# Nanobody substitutions at a helical patch of gluconokinase

An isoleucine on a helix of bacterial gluconokinase sat in the middle of this site, touched by all three CDR loops of the starting nanobody. Every structure and every effect on binding described here was computed, and none was measured in an experiment.

Target sequence: MVVILMGVSGVGKTTIGHLLAQALGWRFLEGDDVHPPENIAKMHAGVPLTDADRAPWLDKLRALLSEAIARGENVVLACSALRASYRQVLSVDPVQVRWVYLKGPQTLIAQRLMGRQGHFMPPSLLDSQFNVLEEPAEALGVDVSQGPQAVVAEIRAGLGV

Starting nanobody: ELQLVESGGGLVQAGGSLTVSCAASGRTFSILNMGWSRQAPGKERELVAVISRGGDTWYADTVKGRFTISRDNAKNTLYLQMNSLKPEDTAMYYCAALRFFSYYRRYWGQGTQVTVSG

Numbering runs sequentially along each chain, without an antibody scheme. All substitutions were in the binder, and each variant was built on the running best and compared with it.

## CDR2 and the target's Lys60

The first substitution, G54D, replaced a CDR2 glycine that had no stable contact with the target. The variant came out ahead in the prediction and became the running best. Asp54 formed a salt bridge with the target's Lys60, which probably outweighed the loss of packing between binder Arg53 and target Asp33.

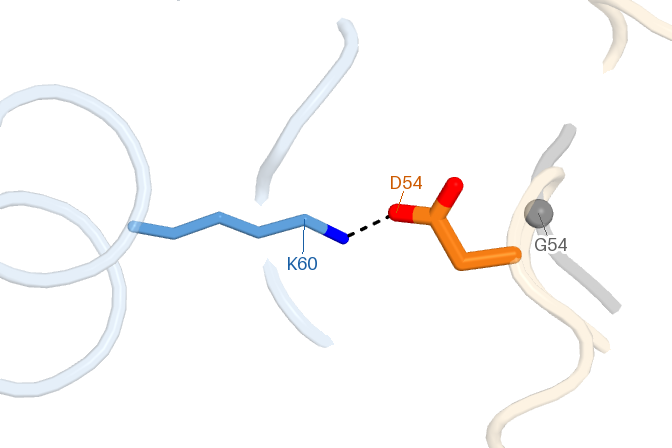
G54D is shown beside target Lys60, with the old residue in gray, the new side chain in orange and the target in blue. Here and below, any dashes link polar atoms that lie close in one sampled model; the text counts only contacts that most of the models share.

## The loops around the target's Ile40

V50W and R99S changed a CDR2 valine resting against target Pro37 and Ile40, and a CDR3 arginine salt-bridged to target Asp33. By the model, this variant was far less likely to bind. It had no reliable placement on the target. Tryptophan may have crowded the helix, while serine could not supply the arginine's charge.

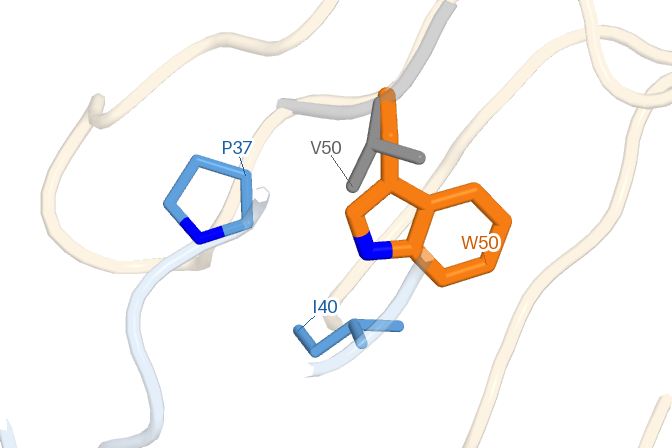
V50W is overlaid on the earlier design's pose, beside target Pro37 and Ile40.

L98Y and F100I both lay in CDR3. Leu98 had touched target Ile40, while Phe100 nestled among target Asp32, His35, Asn39, Met43 and Leu49. The pair fell far behind in the prediction. In a shifted pose, Tyr98 kept Ile40 and hydrogen-bonded to target His44, while Ile100 met Asp32, Ile40 and Met43. Branched isoleucine probably covered this surface less well than a flat ring, though the tyrosine may have contributed too.

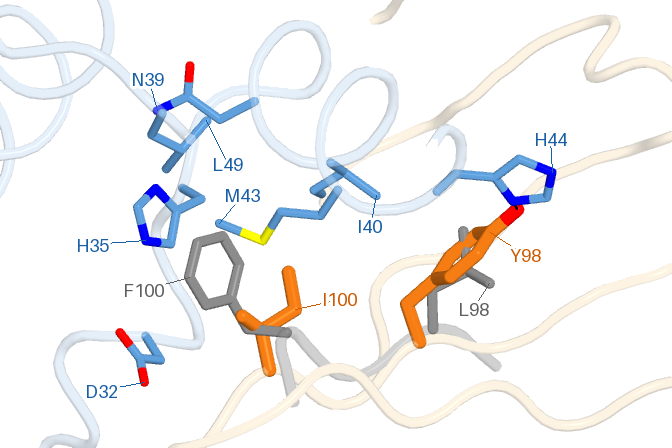
L98Y and F100I are shown with target Asp32, His35, Asn39, Ile40, Met43, His44 and Leu49.

V50L revisited the valine over target Pro37 and Ile40, while Y103D replaced a CDR3 tyrosine lying against target Phe120. Binding became much less likely, by the model, and no dependable complex emerged. Leucine's extra bulk could have been responsible, as could a carboxylate where two aromatic rings had met.

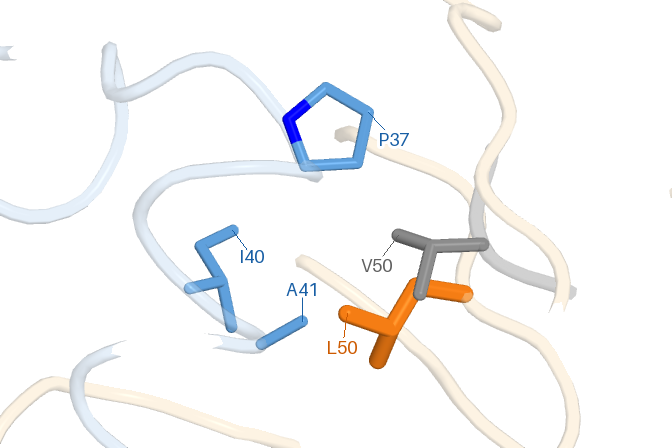
V50L is shown near target Pro37, Ile40 and Ala41.

Next came N33L with T57V. Asn33, in CDR1, had hydrogen-bonded to the backbone of target Asp33 and leaned on Ile40, while Thr57, in CDR2, only grazed target Pro37 and Glu38. The prediction put this variant far behind, with its position uncertain. Leucine's side chain cannot form that hydrogen bond, which seemed the likelier cause.

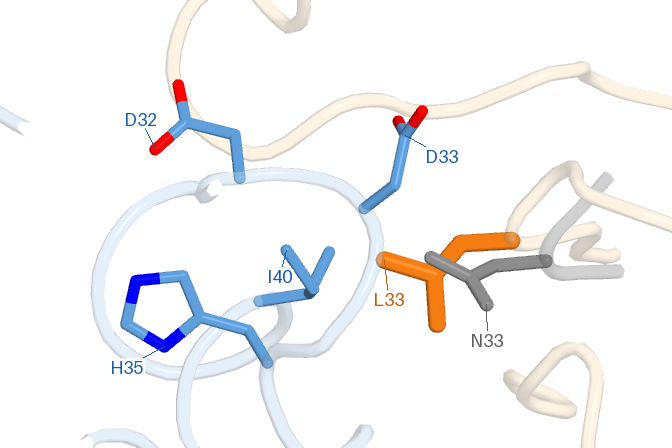
N33L is shown with target Asp32, Asp33, His35 and Ile40.

L98H and F100H put histidines in place of the leucine on target Ile40 and the phenylalanine reaching target Met43 and Leu49. This design was far less likely to bind, by the model, which could not place it with confidence. Histidine is aromatic but fairly polar, so it may have suited these greasy neighbours poorly.

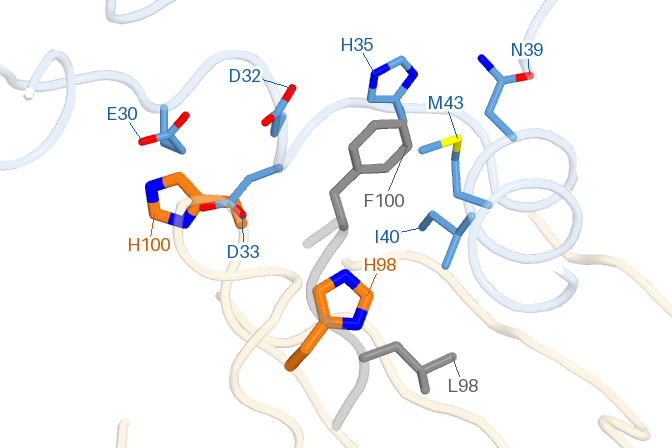
L98H and F100H are overlaid on the earlier pose, near target residues including His35, Ile40 and Met43.

## CDR2 along the target's Pro37, and the adjoining loops

W58F, on its own, altered a CDR2 tryptophan lying across target Pro37, Glu38 and Ala41. It came out behind in the prediction. Phe58 touched the same residues, but the binder moved and its Phe100 lost contact with target Asp32. The larger indole ring may have helped set the angle of the whole nanobody.

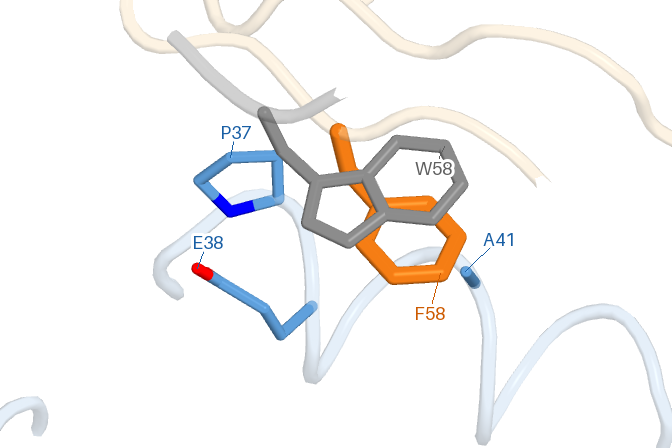
W58F is shown against target Pro37, Glu38 and Ala41.

R53K and Y104W exchanged a CDR2 arginine salt-bridged to target Asp33 and a CDR3 tyrosine resting on target His44. The model made this variant less likely to bind. Trp104 still met His44, but Lys53 only brushed Asp33. Keeping the charge had not kept the salt bridge, perhaps because lysine lacks arginine's broad guanidinium group, although either substitution could have carried the cost.

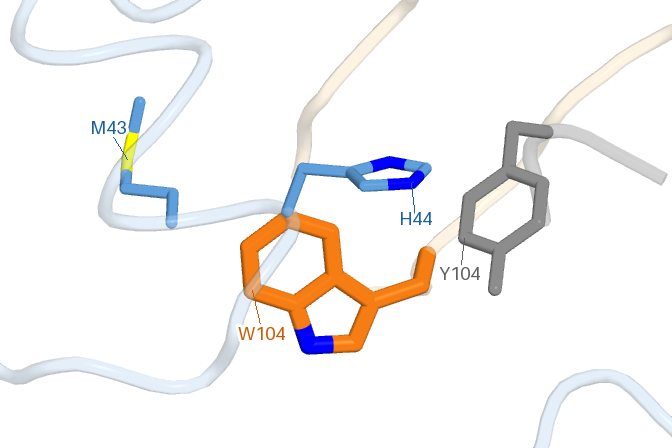
Y104W is shown near target Met43 and His44, with the old binder overlaid on the new pose.

Another variant combined N33L with R99K, changing the binder residues that held target Asp33 by a backbone hydrogen bond and a salt bridge, respectively. It landed far behind in the prediction, without a trustworthy pose. Both variants containing Leu33 had now fared badly, which pointed toward the asparagine without isolating its effect.

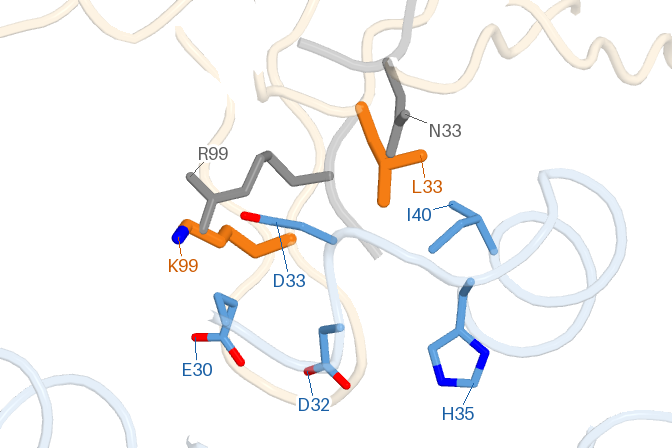
N33L and R99K are shown with target Glu30, Asp32, Asp33, His35 and Ile40.

V50M and F100I replaced the valine against target Pro37 and Ile40 and the ring among target His35, Asn39 and their neighbours. By the model, binding was far less likely. No clear arrangement emerged to explain why, but every larger residue tried at position 50, and every replacement of Phe100, had accompanied a steep drop.

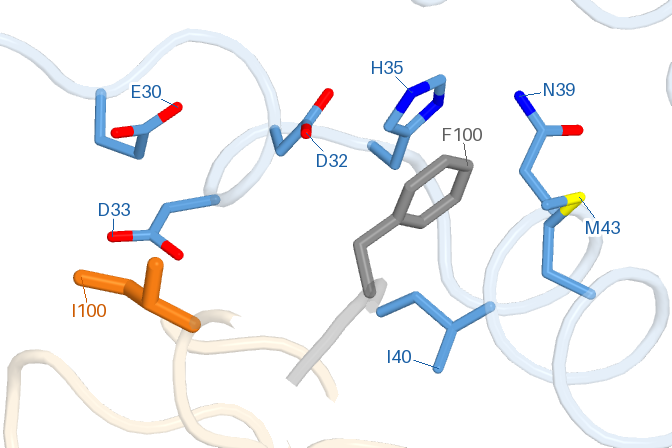
F100I is overlaid on the earlier pose, near target residues including Asp32, His35, Asn39 and Met43.

D56F and T57L made adjacent CDR2 residues hydrophobic. Asp56 had sat against target Pro37, and Thr57 had skimmed Pro37 and Glu38. The variant trailed far behind in the prediction and could not be positioned reliably. The bulkier side chains may have obstructed the helix or distorted the loop. The running best still carried only G54D.

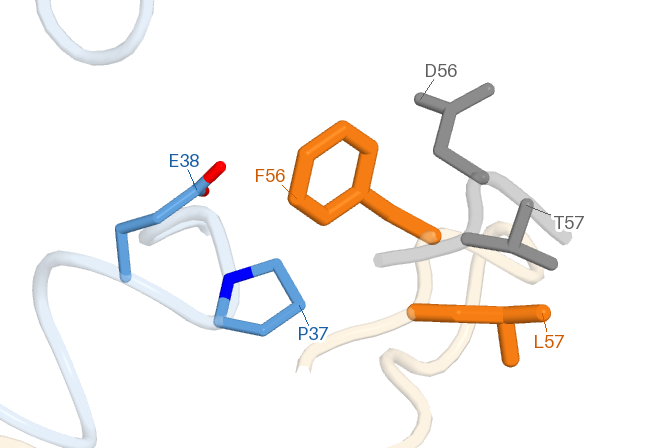
D56F and T57L are shown beside target Pro37 and Glu38.

## The tip of CDR2 and the flank of CDR3

R53Y and D54W put aromatic rings in place of the residues salt-bridged to target Asp33 and Lys60. This pair came out ahead in the prediction, and both substitutions were carried forward. Trp54 spread over target Val34, His35, Pro36 and Lys60, whereas Tyr53 lightly touched target Asp33, Val34 and Leu64. Elsewhere, binder Ser52, Phe101 and Tyr104 gained contacts with target Pro37, Asp32 and His119, respectively. Surface salt bridges compete with water, so broad nonpolar packing plausibly offered more.

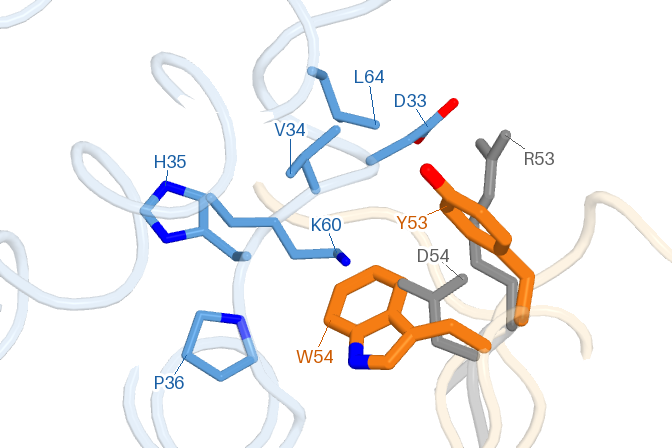
R53Y and D54W are shown with target Asp33, Val34, His35, Pro36, Lys60 and Leu64.

W54V and Y104R then changed the tryptophan covering that patch and the tyrosine against target His119. The result was much less likely to bind, by the model. Val54 made no lasting contact, and Arg104 just reached the like-charged target Arg116. As the pose shifted, binder Tyr53 and Phe101 gained packing, but Ser52 left target Pro37 and Phe100 left His35 and Asn39. Valine was probably too short to reach the patch, and the arginine may have added repulsion.

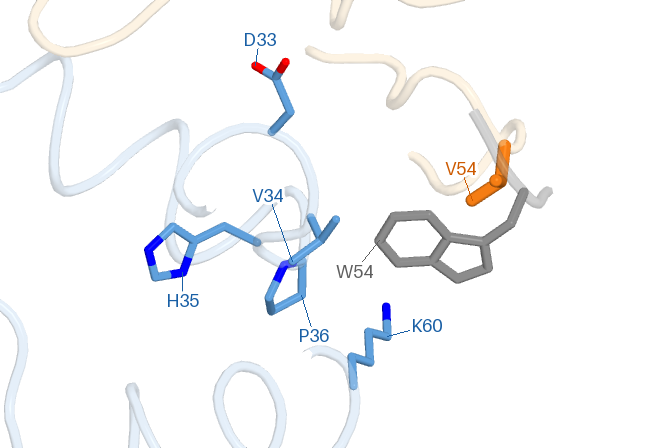
W54V is shown with target Asp33, Val34, His35, Pro36 and Lys60.

F101M and R106D altered a CDR3 phenylalanine against target Asp32 and an arginine in the same loop with no regular partner. This variant was more likely to bind, by the model, and became the running best. Met101 settled against target Met43, while Asp106 made only glancing contact with target His44. Flexible methionine may have found a better nonpolar fit, but its effect could not be separated from the charge reversal.

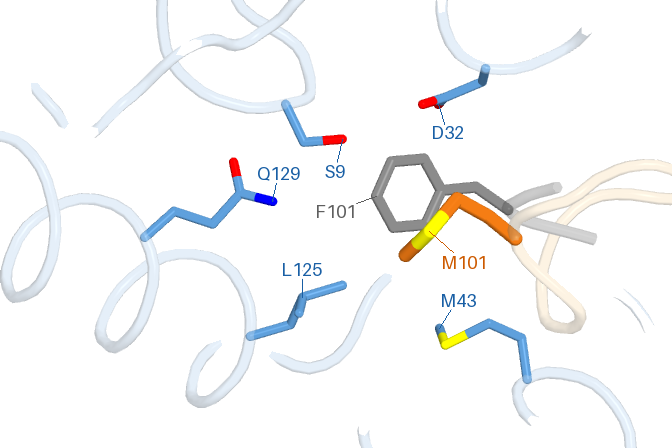
F101M is shown with target Ser9, Asp32, Met43, Leu125 and Gln129.

Y53R and W58F replaced the tyrosine, by then resting on target Asp33, and the tryptophan across target Pro37, Glu38 and Ala41. The prediction placed the pair behind the running best. Phe58 kept the same partners, but Arg53 lay near target Arg27, a possible source of repulsion. Binder Ser52 lost target Pro37, and Trp54 lost His35 and Pro36. Since W58F had already fallen behind alone, the arginine's share was unclear.

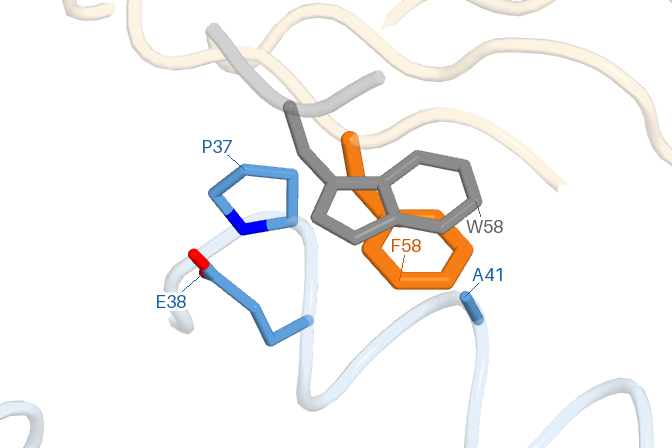
W58F is shown beside target Pro37, Glu38 and Ala41.

## The interface as a whole

The best design overall carried R53Y, G54W, F101M and R106D. It came out far ahead of the start in the prediction, with a confidently modelled interface.

Final sequence: ELQLVESGGGLVQAGGSLTVSCAASGRTFSILNMGWSRQAPGKERELVAVISYWGDTWYADTVKGRFTISRDNAKNTLYLQMNSLKPEDTAMYYCAALRFMSYYRDYWGQGTQVTVSG

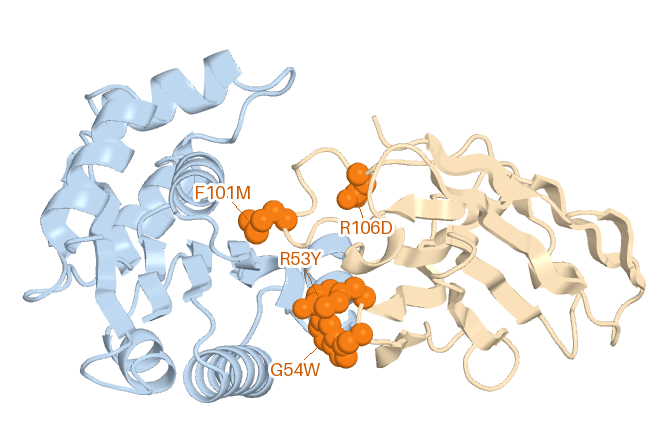
The final complex is shown with the target in pale blue, the binder in pale orange and side chains that differ from the start as orange spheres.

The predictions favored close, largely nonpolar packing along the target helix from Pro37 to His44. On the binder, that meant a compact Val50 and a broad Trp58 over target Pro37, Leu98 against Ile40, and an aromatic Phe100 reaching His35, Met43 and Leu49. Binder Asn33 supplied a polar anchor to the target's backbone. Around this core, the model preferred Tyr53 with a large Trp54 beside target Pro36 and Lys60, and Met101 on target Met43 together with Asp106.

The clearest thing to avoid was shrinking Trp58, which was tested alone. On the weaker evidence of paired substitutions, the predictions also disfavored enlarging Val50, replacing Asn33 with leucine, changing Leu98 or Phe100, shortening Trp54 to valine, making position 103 acidic, and putting bulky hydrophobic residues at positions 56 and 57.